Researcher: The starting design is an antibody Fv against a VRR-NUC domain-containing protein.

Target: MSQPHTDLVNAIRLFISEIGGVSVPVDTPGLLYTRDGRPAKFGTKGALDIAATIKGRAVWIDAKIGRDRLKPAQVKFCRAQERAGAIAFAAWSPDDVRDRLRQEGLLDD

Starting design: VH: QVQLVQSGAEVKKPGASVKVSCKASGYRFTSGNIHWVRQAPGQGLEWMGYIKPFKNKAKYNEKFRGKATMTSDTSASTAYMELSSLRSDDTAVYYCARYRGFLKAGDYWGQGTTVTVSS VL: DIVMTQSPSTLSASVGDRVTITCKASQDIGEFLAWYQQKPGKAPKLLISDADDLESGVPSRFSGSGSGTEFTLTISSLQPDDFATYFCQQDYSLPLTFGQGTKLEIK

Folding the sequences together gives this model.
């Protein structure tokens, strides 16, 4: 049974909070309309769903449902983050996040 | 600073096996993957596969499946590649390299291990 | 497997020259291409990732460009330290594959 993308984002952010991290959801790039009907563009192309700080480390997470994978723009974003010393990855569950943080030594268990 | 130090040169007879080591330092060993690349004399570079130390899981270039076995020992921060049933055309320099997650390019390389297979 | 074809195989040039090495992919690989420099008896050194992102510590005379199937490495003013063999590598899909190399020799 697939969870809605929003529910997964919330579950991951709850897990991050439980381990002492701080996170914000990141708006996807898109086209919005002002109240007077004019188009506006916002967001960062390829940015992931969640930006977090965990034990002083920058961590970016994209919430994926089912067979979804990172798009090319998201892969490019992840590579730029890695070059800057951050962690970036896709997760299909809070357990995927736990595994990656354990791999990086950011989880005391 | 990141460093990969490989085991020394090997001279082997056809049919033997060899195990090359790659000791990593200067970073958390489980946070990256170790890739193996060979270079036959006077030839270009050929990607052989990688080992993921966190799960001790390997992925192989299909050309080397059954020839190469890639493993790691997290407690020693060391990756290994074993070559079996050596032939003269396995003579090459074998490199290990660290790759960063999504960037599948080697940003730090070992010094290379020369394996010579001769009768 | 994605075939990477470099040209030329050997390039003779003088200090101060502008040189360009081309790498062609057998299919669209987006921007997922790296360039390496290798000197005799040494491991490859990563110069450029993602087609045009210069690695830290690499001199600014090196630059990369391209996307899709055609890529170039340019050295704007060749220095003595630049005589080496250059390889491209795609990282779009496994198996990772390298070009056959371009040997840059002193004229």
């Amino acid at each position: 049974m697939s969870q809605p993308h929003t529910d997964l984002v919330n579950a991951i952010r709850l897990f991050i909070s439980e381990i002492g991290g701080v996170s914000v959801p990141v708006d996807t790039p898109g086209l919005l309309y002002t109240r007077d009907g004019r188009p506006a563009k916002f967001g960062t192309k390829g940015a992931l769903d969640i930006a977090a700080t965990i034990k002083g480390r920058a961590v970016w997470i994209d919430a994926k449902i089912g067979r979804d994978r990172l798009k090319p723009a998201q892969v490019k974003f992840c590579r730029a983050q890695e070059r800057a010393g951050a962690i970036a990855f896709a997760a299909w569950s809070p357990d995927d996040v736990r595994d990656r943080l354990r791999q990086e030594g950011l989880l005391d268990d | 600073q990141v460093q990969l130090v490989q085991s020394g040169a090997e001279v082997k007879k056809p049919g033997a096996s060899v195990k090359v080591s790659c000791k990593a330092s200067g970073y958390r060993f489980t946070s990256g993957n170790i890739h193996w690349v060979r270079q036959a004399p006077g030839q270009g570079l050929e990607w052989m596969g990688y080992i993921k130390p966190f799960k001790n899981k390997a992925k192989y270039n299909e050309k080397f499946r059954g020839k190469a076995t890639m493993t790691s020992d997290t407690s020693a921060s060391t990756a290994y590649m074993e070559l079996s049933s050596l032939r003269s055309d396995d003579t090459a320099v074998y490199y290990c390299a660290r790759y960063r997650g999504f960037l599948k390019a080697g940003d730090y390389w070992g010094q290379g291990t020369t394996v010579t297979v001769s009768s | 497997d994605i075939v990477m074809t470099q040209s030329p195989s050997t390039l003779s040039a003088s200090v101060g020259d502008r040189v360009t090495i081309t790498c062609k992919a057998s299919q669209d690989i987006g921007e997922f291409l790296a360039w390496y420099q290798q000197k005799p008896g040494k491991a490859p050194k990563l110069l450029i990732s993602d087609a045009d992102d210069l690695e830290s510590g690499v001199p600014s005379r090196f630059s990369g460009s391209g996307s899709g199937t055609e890529f170039t490495l340019t050295i704007s003013s060749l220095q003595p330290d630049d005589f080496a063999t250059y390889f491209c590598q795609q990282d779009y899909s496994l198996p990772l594959t390298f070009g056959q190399g371009t040997k840059l020799e002193i004229k």

How does it sit?

Modeller: Every structure here is computed, and every verdict on binding is a prediction from the modelled interface rather than a measurement. H: and L: mark the binder's heavy and light chains, each numbered sequentially; unprefixed residues are the target's.

Acidic light-chain residues face a basic target helix: L:Glu31 pairs with Lys76, L:Asp50 with Arg79 and Arg83, L:Asp53 with Arg83, and L:Asp91 with Arg79. H:Phe102 in CDR-H3 nestles among Leu70, Cys78, Glu82 and Phe89, while H:Arg28, H:Thr30 and H:Phe54 meet another helix around Gln103.

Researcher: What does L:p.Glu31Asp + L:p.Asp50Lys do?

Modeller: Computed binding goes down sharply, and the start remains the current lead. No reliable pose emerges. The CDR-L1 edit shortens the acid reaching Lys76, and the CDR-L2 edit puts a positive charge where aspartate paired with Arg79 and Arg83. Repulsion is a likely cause, though the edits are not separated.

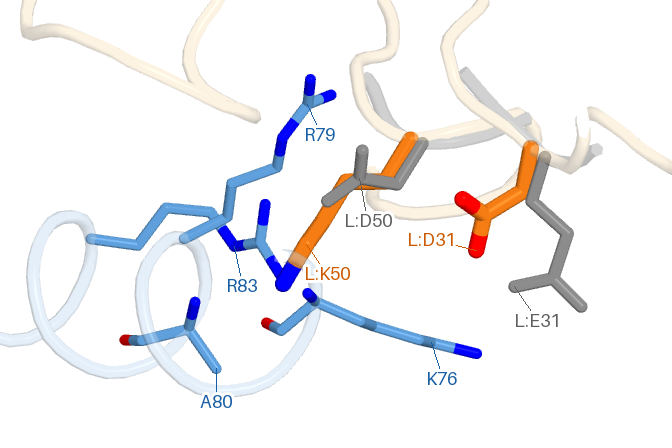
L:p.Glu31Asp + L:p.Asp50Lys overlaid on the earlier pose, with old side chains gray, new ones orange, and target Lys76, Arg79 and Arg83 blue. Each close-up shows one of several predicted models, with close polar atoms joined by dashes; some don't hold up in repeat predictions, and the text doesn't count them.

Researcher: And L:p.Gly30Asp?

Modeller: The predicted effect is positive, making this the current lead. Glycine at this CDR-L1 position has no lasting contact, whereas aspartate forms a salt bridge with Lys76, plausibly extending the charge match along the basic helix.

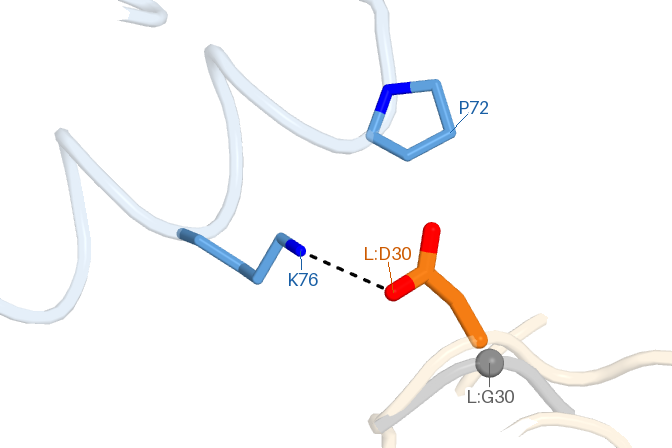
L:p.Gly30Asp beside target Pro72 and Lys76.

Researcher: How about H:p.Arg28Glu?

Modeller: It is predicted to diminish binding greatly, leaving the placement uncertain. This CDR-H1 arginine hydrogen-bonds to the backbone of target Arg102 and Gln103 and lies against Glu104 and Gly105. Glutamate cannot donate those bonds, and its charge probably suits neither Glu104 nor the carbonyls at the helix end.

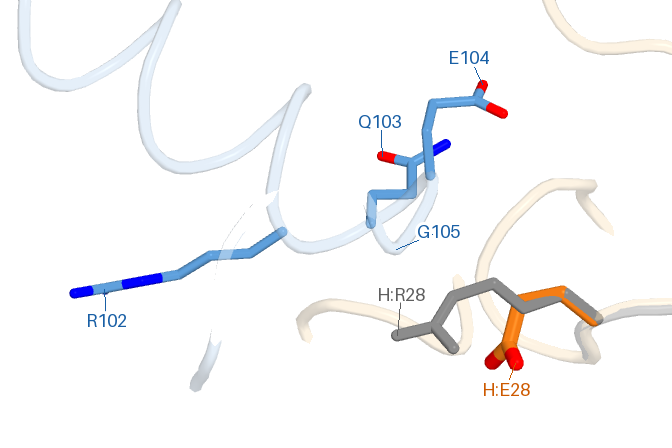
H:p.Arg28Glu overlaid on the earlier pose, near target Arg102, Gln103, Glu104 and Gly105.

Researcher: What happens with H:p.Gly32Ala + H:p.Phe102Gln?

Modeller: Computed binding goes far down, with no dependable pose. The variant removes a ring that touches Leu70, Val75, Cys78, Arg79, Glu82 and Phe89, and adds a methyl group at H:Gly32, which has no stable target contact. Lost packing or a disturbed CDR-H1 could be responsible; this pair cannot tell us which.

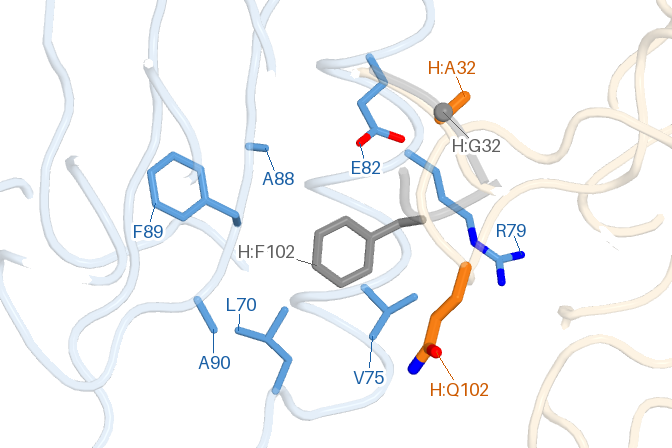
H:p.Gly32Ala + H:p.Phe102Gln overlaid on the earlier pose, with target Leu70, Arg79, Glu82 and Phe89.

Researcher: And H:p.Ser31Asn + L:p.Asp30Ile?

Modeller: The predicted effect is strongly negative, and the binder cannot be placed reliably. Isoleucine cannot keep the salt bridge to Lys76, while asparagine enlarges a CDR-H1 serine that only grazes Gln103 and Glu104. Either edit may contribute.

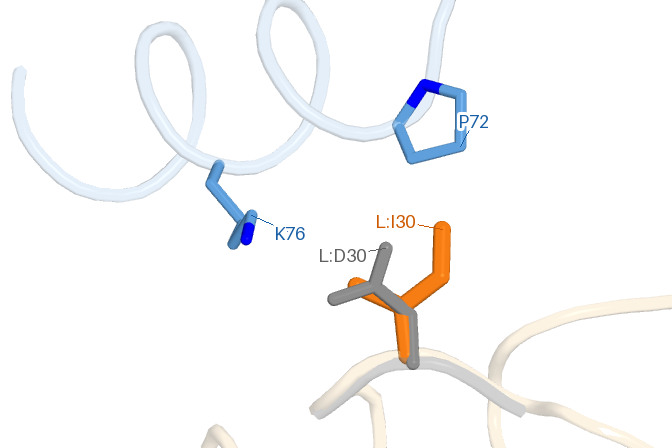
L:p.Asp30Ile overlaid on the earlier pose, near target Pro72 and Lys76.

Researcher: What about H:p.Ser31Asp alone?

Modeller: Computed binding goes down steeply. There is no trustworthy pose to inspect, but an acid beside Glu104 would plausibly be repelled. Even a position with little contact can restrict which side chains fit.

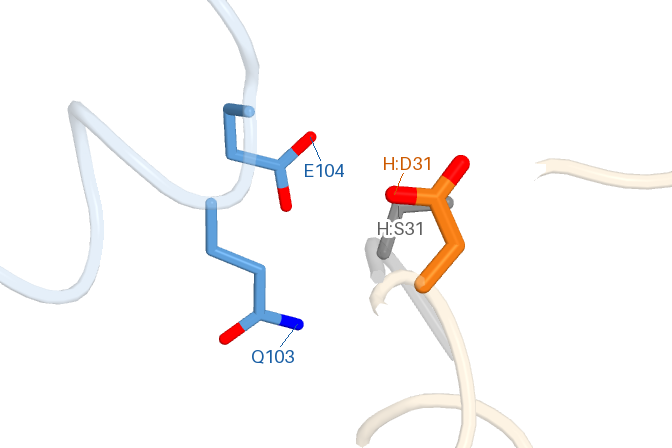
H:p.Ser31Asp with target Gln103 and Glu104.

Researcher: How does H:p.Arg100Asn + L:p.Asp50Trp fare?

Modeller: It is predicted to diminish binding severely, without a settled pose. H:Arg100 in CDR-H3 sits near the similarly charged Arg57, so replacing it might ease repulsion. However, tryptophan adds bulk and cannot make the salt bridges of L:Asp50 to Arg79 and Arg83. I suspect that loss, although neither edit is isolated.

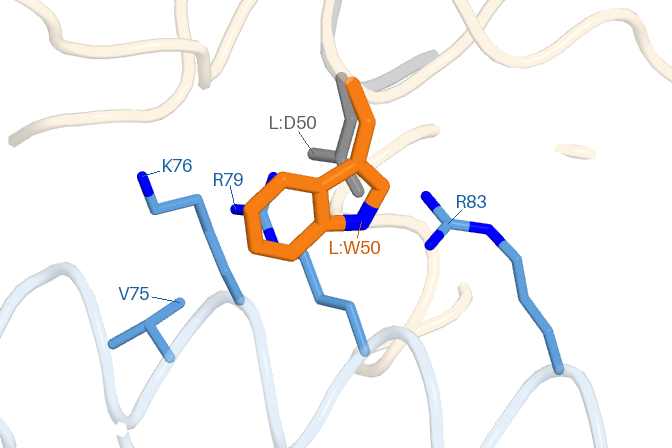
L:p.Asp50Trp overlaid on the earlier pose, with target Val75, Lys76, Arg79 and Arg83.

Researcher: And H:p.Phe54Tyr + L:p.Asp91Tyr?

Modeller: The predicted effect is large and negative, and the pose is unresolved. The CDR-H2 edit adds a hydroxyl to a ring resting on target Asp99, Arg102 and Gln103. The CDR-L3 edit replaces an acid paired with Arg79 by a neutral ring. This variant alone cannot divide the blame.

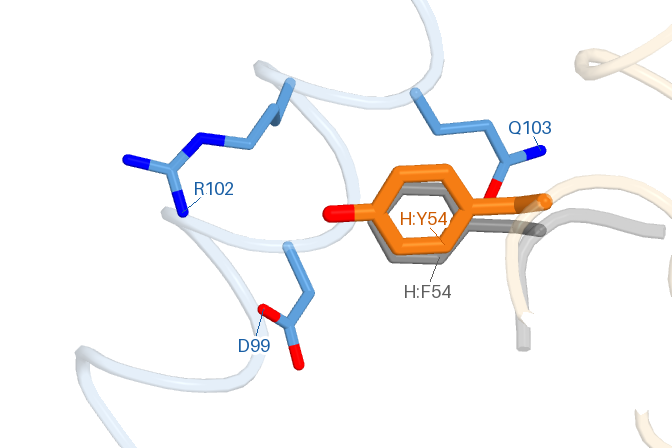
H:p.Phe54Tyr with target Asp99, Arg102 and Gln103.

Researcher: What comes of H:p.Phe102Tyr + L:p.Asp53Tyr?

Modeller: Computed binding goes up, and both edits join L:Asp30 in the current lead. H:Tyr102 keeps the packing against Leu70, Cys78 and Phe89 and adds a hydrogen bond to the Ala90 backbone. In CDR-L2, L:Tyr53 lies against Arg83 in place of a salt bridge; aromatic rings often suit arginine's flat charged group. Either change could supply the gain, which comes despite the H:Thr30 backbone losing its hydrogen bond to Gln103.

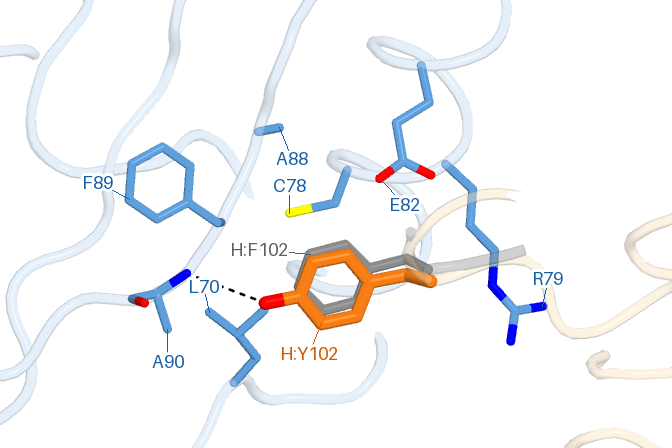
H:p.Phe102Tyr among target Leu70, Cys78, Phe89 and Ala90.

Researcher: What about H:p.Ser31Asp + L:p.Tyr53Phe?

Modeller: This pair is predicted to diminish binding. L:Phe53 still rests on Arg83, but H:Asp31 brings its negative charge close to Glu104. H:Leu103 also loses contact with Arg79, though H:Thr30 regains its backbone bond. Repulsion from Glu104 would fit both this result and the earlier one for aspartate alone.

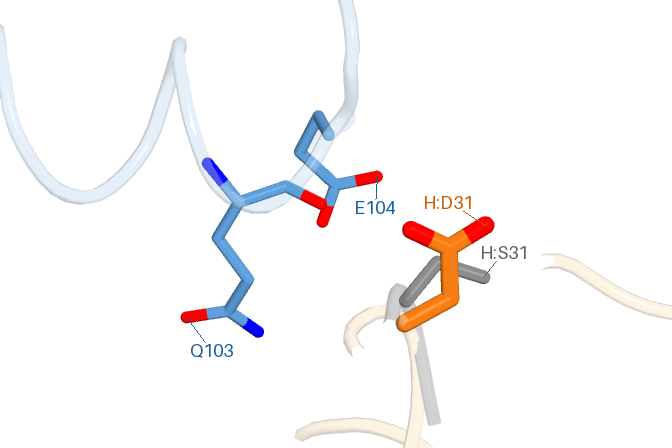
H:p.Ser31Asp beside target Gln103 and Glu104.

Researcher: And H:p.Tyr102Asn + L:p.Asp30Ser?

Modeller: Computed binding is about level, so the current lead stays. H:Asn102 gives up Leu70, Phe89 and Ala90 but hydrogen-bonds to Glu82 and the Ala88 backbone, keeping its own backbone bonds to Arg79 and Glu82. L:Ser30 loses the Lys76 salt bridge and merely brushes Pro72. The new polar contacts may offset the losses.

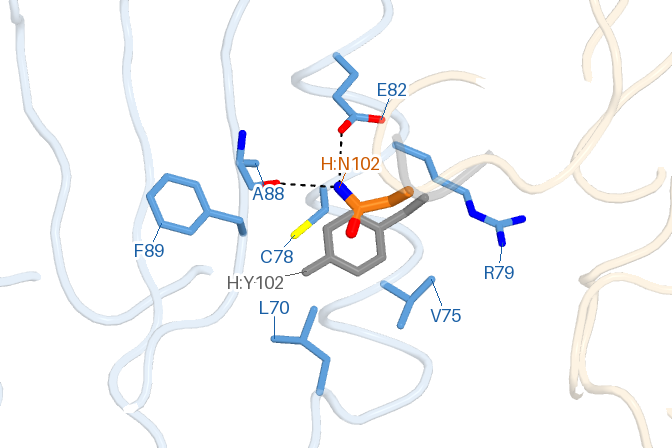
H:p.Tyr102Asn among target Cys78, Arg79, Glu82 and Ala88.

Researcher: What does H:p.Phe54Tyr do by itself?

Modeller: The predicted effect is roughly neutral, and the edit is not kept. Either ring lies against target Asp99, Arg102 and Gln103, although H:Arg28 loses its bond to the Arg102 backbone. This points toward L:p.Asp91Tyr as the trouble in the earlier pair, allowing for the different background.

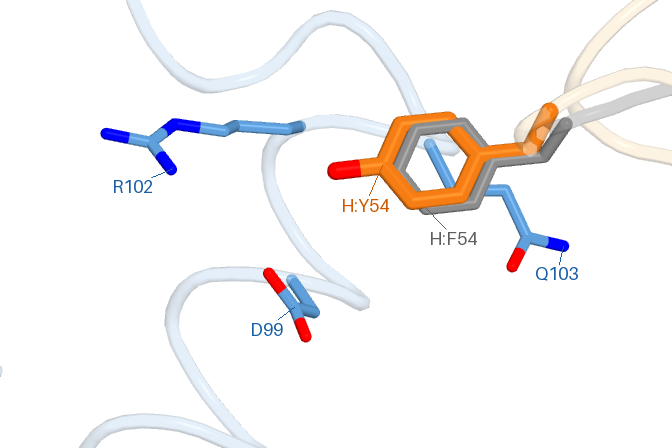
H:p.Phe54Tyr beside target Asp99, Arg102 and Gln103.

Researcher: How about L:p.Phe32Asp?

Modeller: Computed binding goes down. This CDR-L1 phenylalanine covers Pro72, Val75, Lys76 and Arg79. Aspartate exchanges that for a salt bridge to Arg79, and L:Glu31 stops packing against Lys76, while H:Thr30 recovers its backbone bond. Broad nonpolar contact seems worth more here than another charge pair.

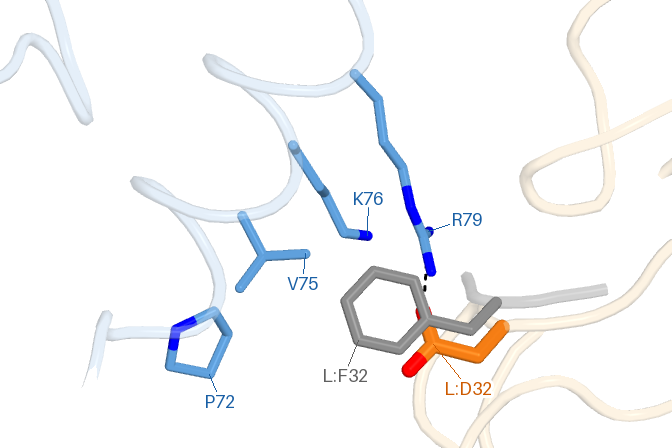
L:p.Phe32Asp with target Pro72, Val75, Lys76 and Arg79.

Researcher: And H:p.Leu103Trp?

Modeller: Predicted binding hardly moves, so leucine stays. Both side chains lean on Arg79 from CDR-H3. The larger one finds no new partner, and the backbone of neighbouring H:Tyr102 loses its hydrogen bond to Glu82.

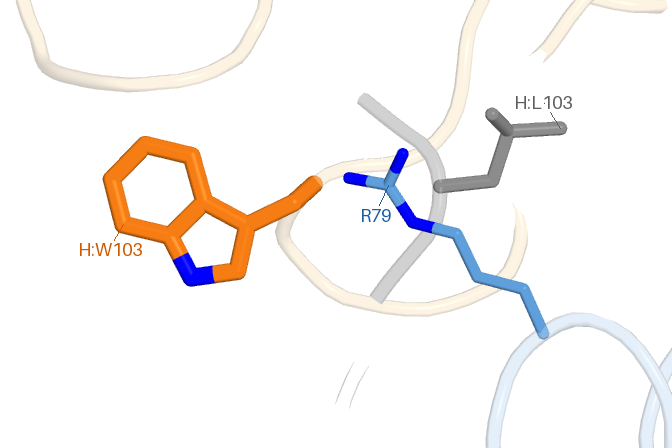
H:p.Leu103Trp near target Arg79, with the old binder overlaid on the new pose.

Researcher: What happens with H:p.Leu103Glu + L:p.Phe32Leu?

Modeller: The predicted effect is negative. H:Glu103 trades packing against Arg79 for a salt bridge to Arg83, but lands near the acidic Glu82. L:Leu32 only skims Val75, Lys76 and Arg79, and L:Asp30 loses its Lys76 salt bridge while gaining contact with Pro72. Repulsion and thinner packing could both contribute.

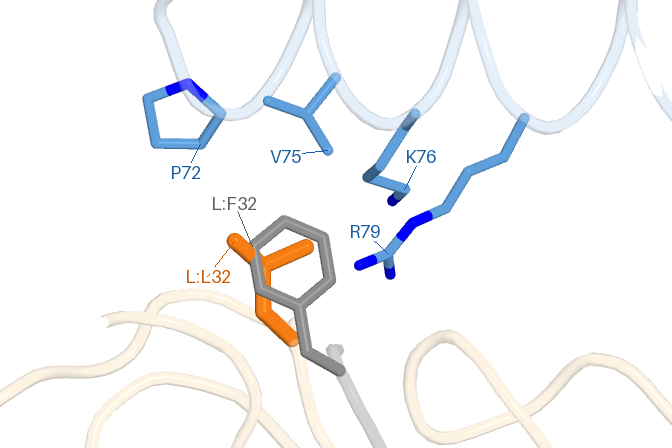
L:p.Phe32Leu with target Pro72, Val75, Lys76 and Arg79.

Researcher: And H:p.Tyr102Gln + L:p.Asp91Trp?

Modeller: This variant is predicted to boost binding and becomes the current lead. L:Trp91 replaces the salt bridge to Arg79 with packing against Val75 and Arg79. H:Gln102 lies along Cys78, Arg79 and Glu82, keeping the backbone bond to Glu82 but not the bonds to Arg79 and Ala90. Also lost are the L:Glu31 salt bridge to Lys76, the L:Phe32 contact with Arg79 and the L:Ser49 hydrogen bond to Arg83.

Tryptophan's broad surface may outweigh all that, but the credit belongs to the pair, and the contacts do not explain why the L:Tyr91 variant fares so differently. Since H:Gln102 is tolerated here, H:p.Gly32Ala looks more suspect in their earlier pairing.

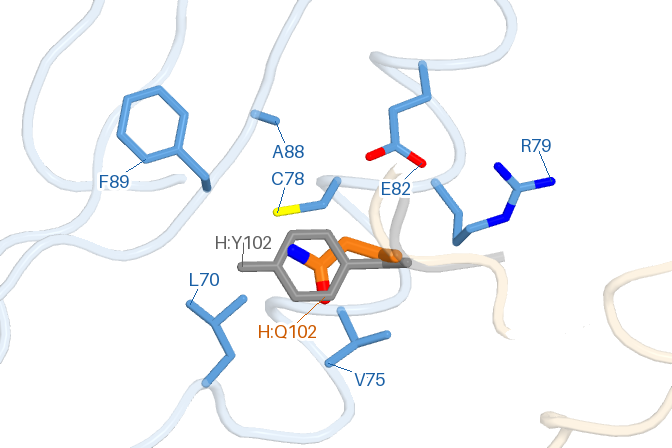
H:p.Tyr102Gln among target Leu70, Cys78, Arg79 and Glu82.

Researcher: What about H:p.Arg28Leu + H:p.Gln102Met?

Modeller: Computed binding is essentially unchanged, and the current lead stands. H:Leu28 touches Glu104 but lacks arginine's hydrogen bonds to the target backbone. H:Met102 keeps glutamine's contacts and also reaches Leu70. The effects may cancel, or both may be small.

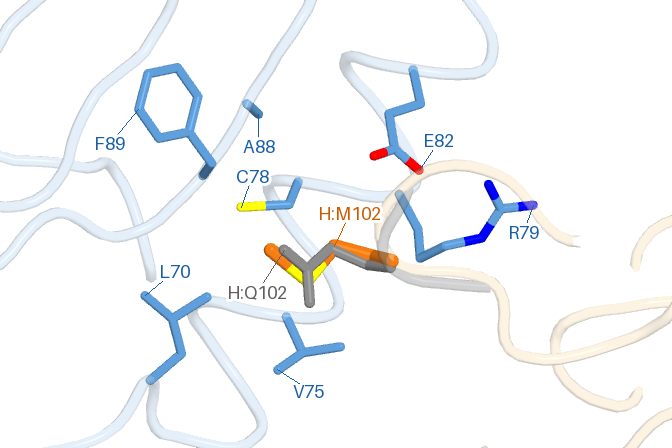
H:p.Gln102Met among target Leu70, Cys78, Arg79 and Glu82.

Researcher: Which design ranks highest overall?

Modeller: The one carrying H:p.Phe102Gln + L:p.Gly30Asp + L:p.Asp53Tyr + L:p.Asp91Trp. Its predicted binding is far above the start's, and its interface is modelled with confidence.

Its sequence is: VH: QVQLVQSGAEVKKPGASVKVSCKASGYRFTSGNIHWVRQAPGQGLEWMGYIKPFKNKAKYNEKFRGKATMTSDTSASTAYMELSSLRSDDTAVYYCARYRGQLKAGDYWGQGTTVTVSS VL: DIVMTQSPSTLSASVGDRVTITCKASQDIDEFLAWYQQKPGKAPKLLISDADYLESGVPSRFSGSGSGTEFTLTISSLQPDDFATYFCQQWYSLPLTFGQGTKLEIK

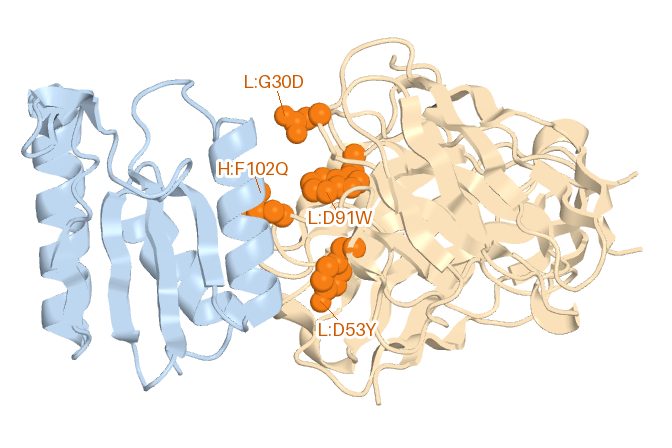
The whole final complex, with the target pale blue, the binder pale orange and side chains that differ from the start as orange spheres.

Researcher: So what does this target want from a binder?

Modeller: Along the basic helix, the predictions favor a mixture of acids and aromatic rings. L:Asp30 pairs with Lys76 and L:Asp50 with Arg79 and Arg83, while L:Phe32, L:Trp91 and L:Tyr53 cover the surface from Pro72 to Arg83, with H:Leu103 alongside. Position H:102 accepts aromatic, amide or methionine side chains in suitable combinations, and its backbone bond to Glu82 is a recurring feature.

Around Gln103, they favor a ring at H:54 and small neutral residues at H:31 and probably H:32, with H:Lys55 pairing with Asp99 nearby. H:Arg28 and H:Thr30 hydrogen-bond to the target backbone, though leucine at H:28 is tolerated in one pairing.

They argue against acids at H:28 or H:31, near Glu104, and against giving up the L:Phe32 ring, even for a salt bridge. On the weaker evidence of paired edits, they also disfavor lysine or tryptophan at L:50, tyrosine at L:91 and an acid at H:103.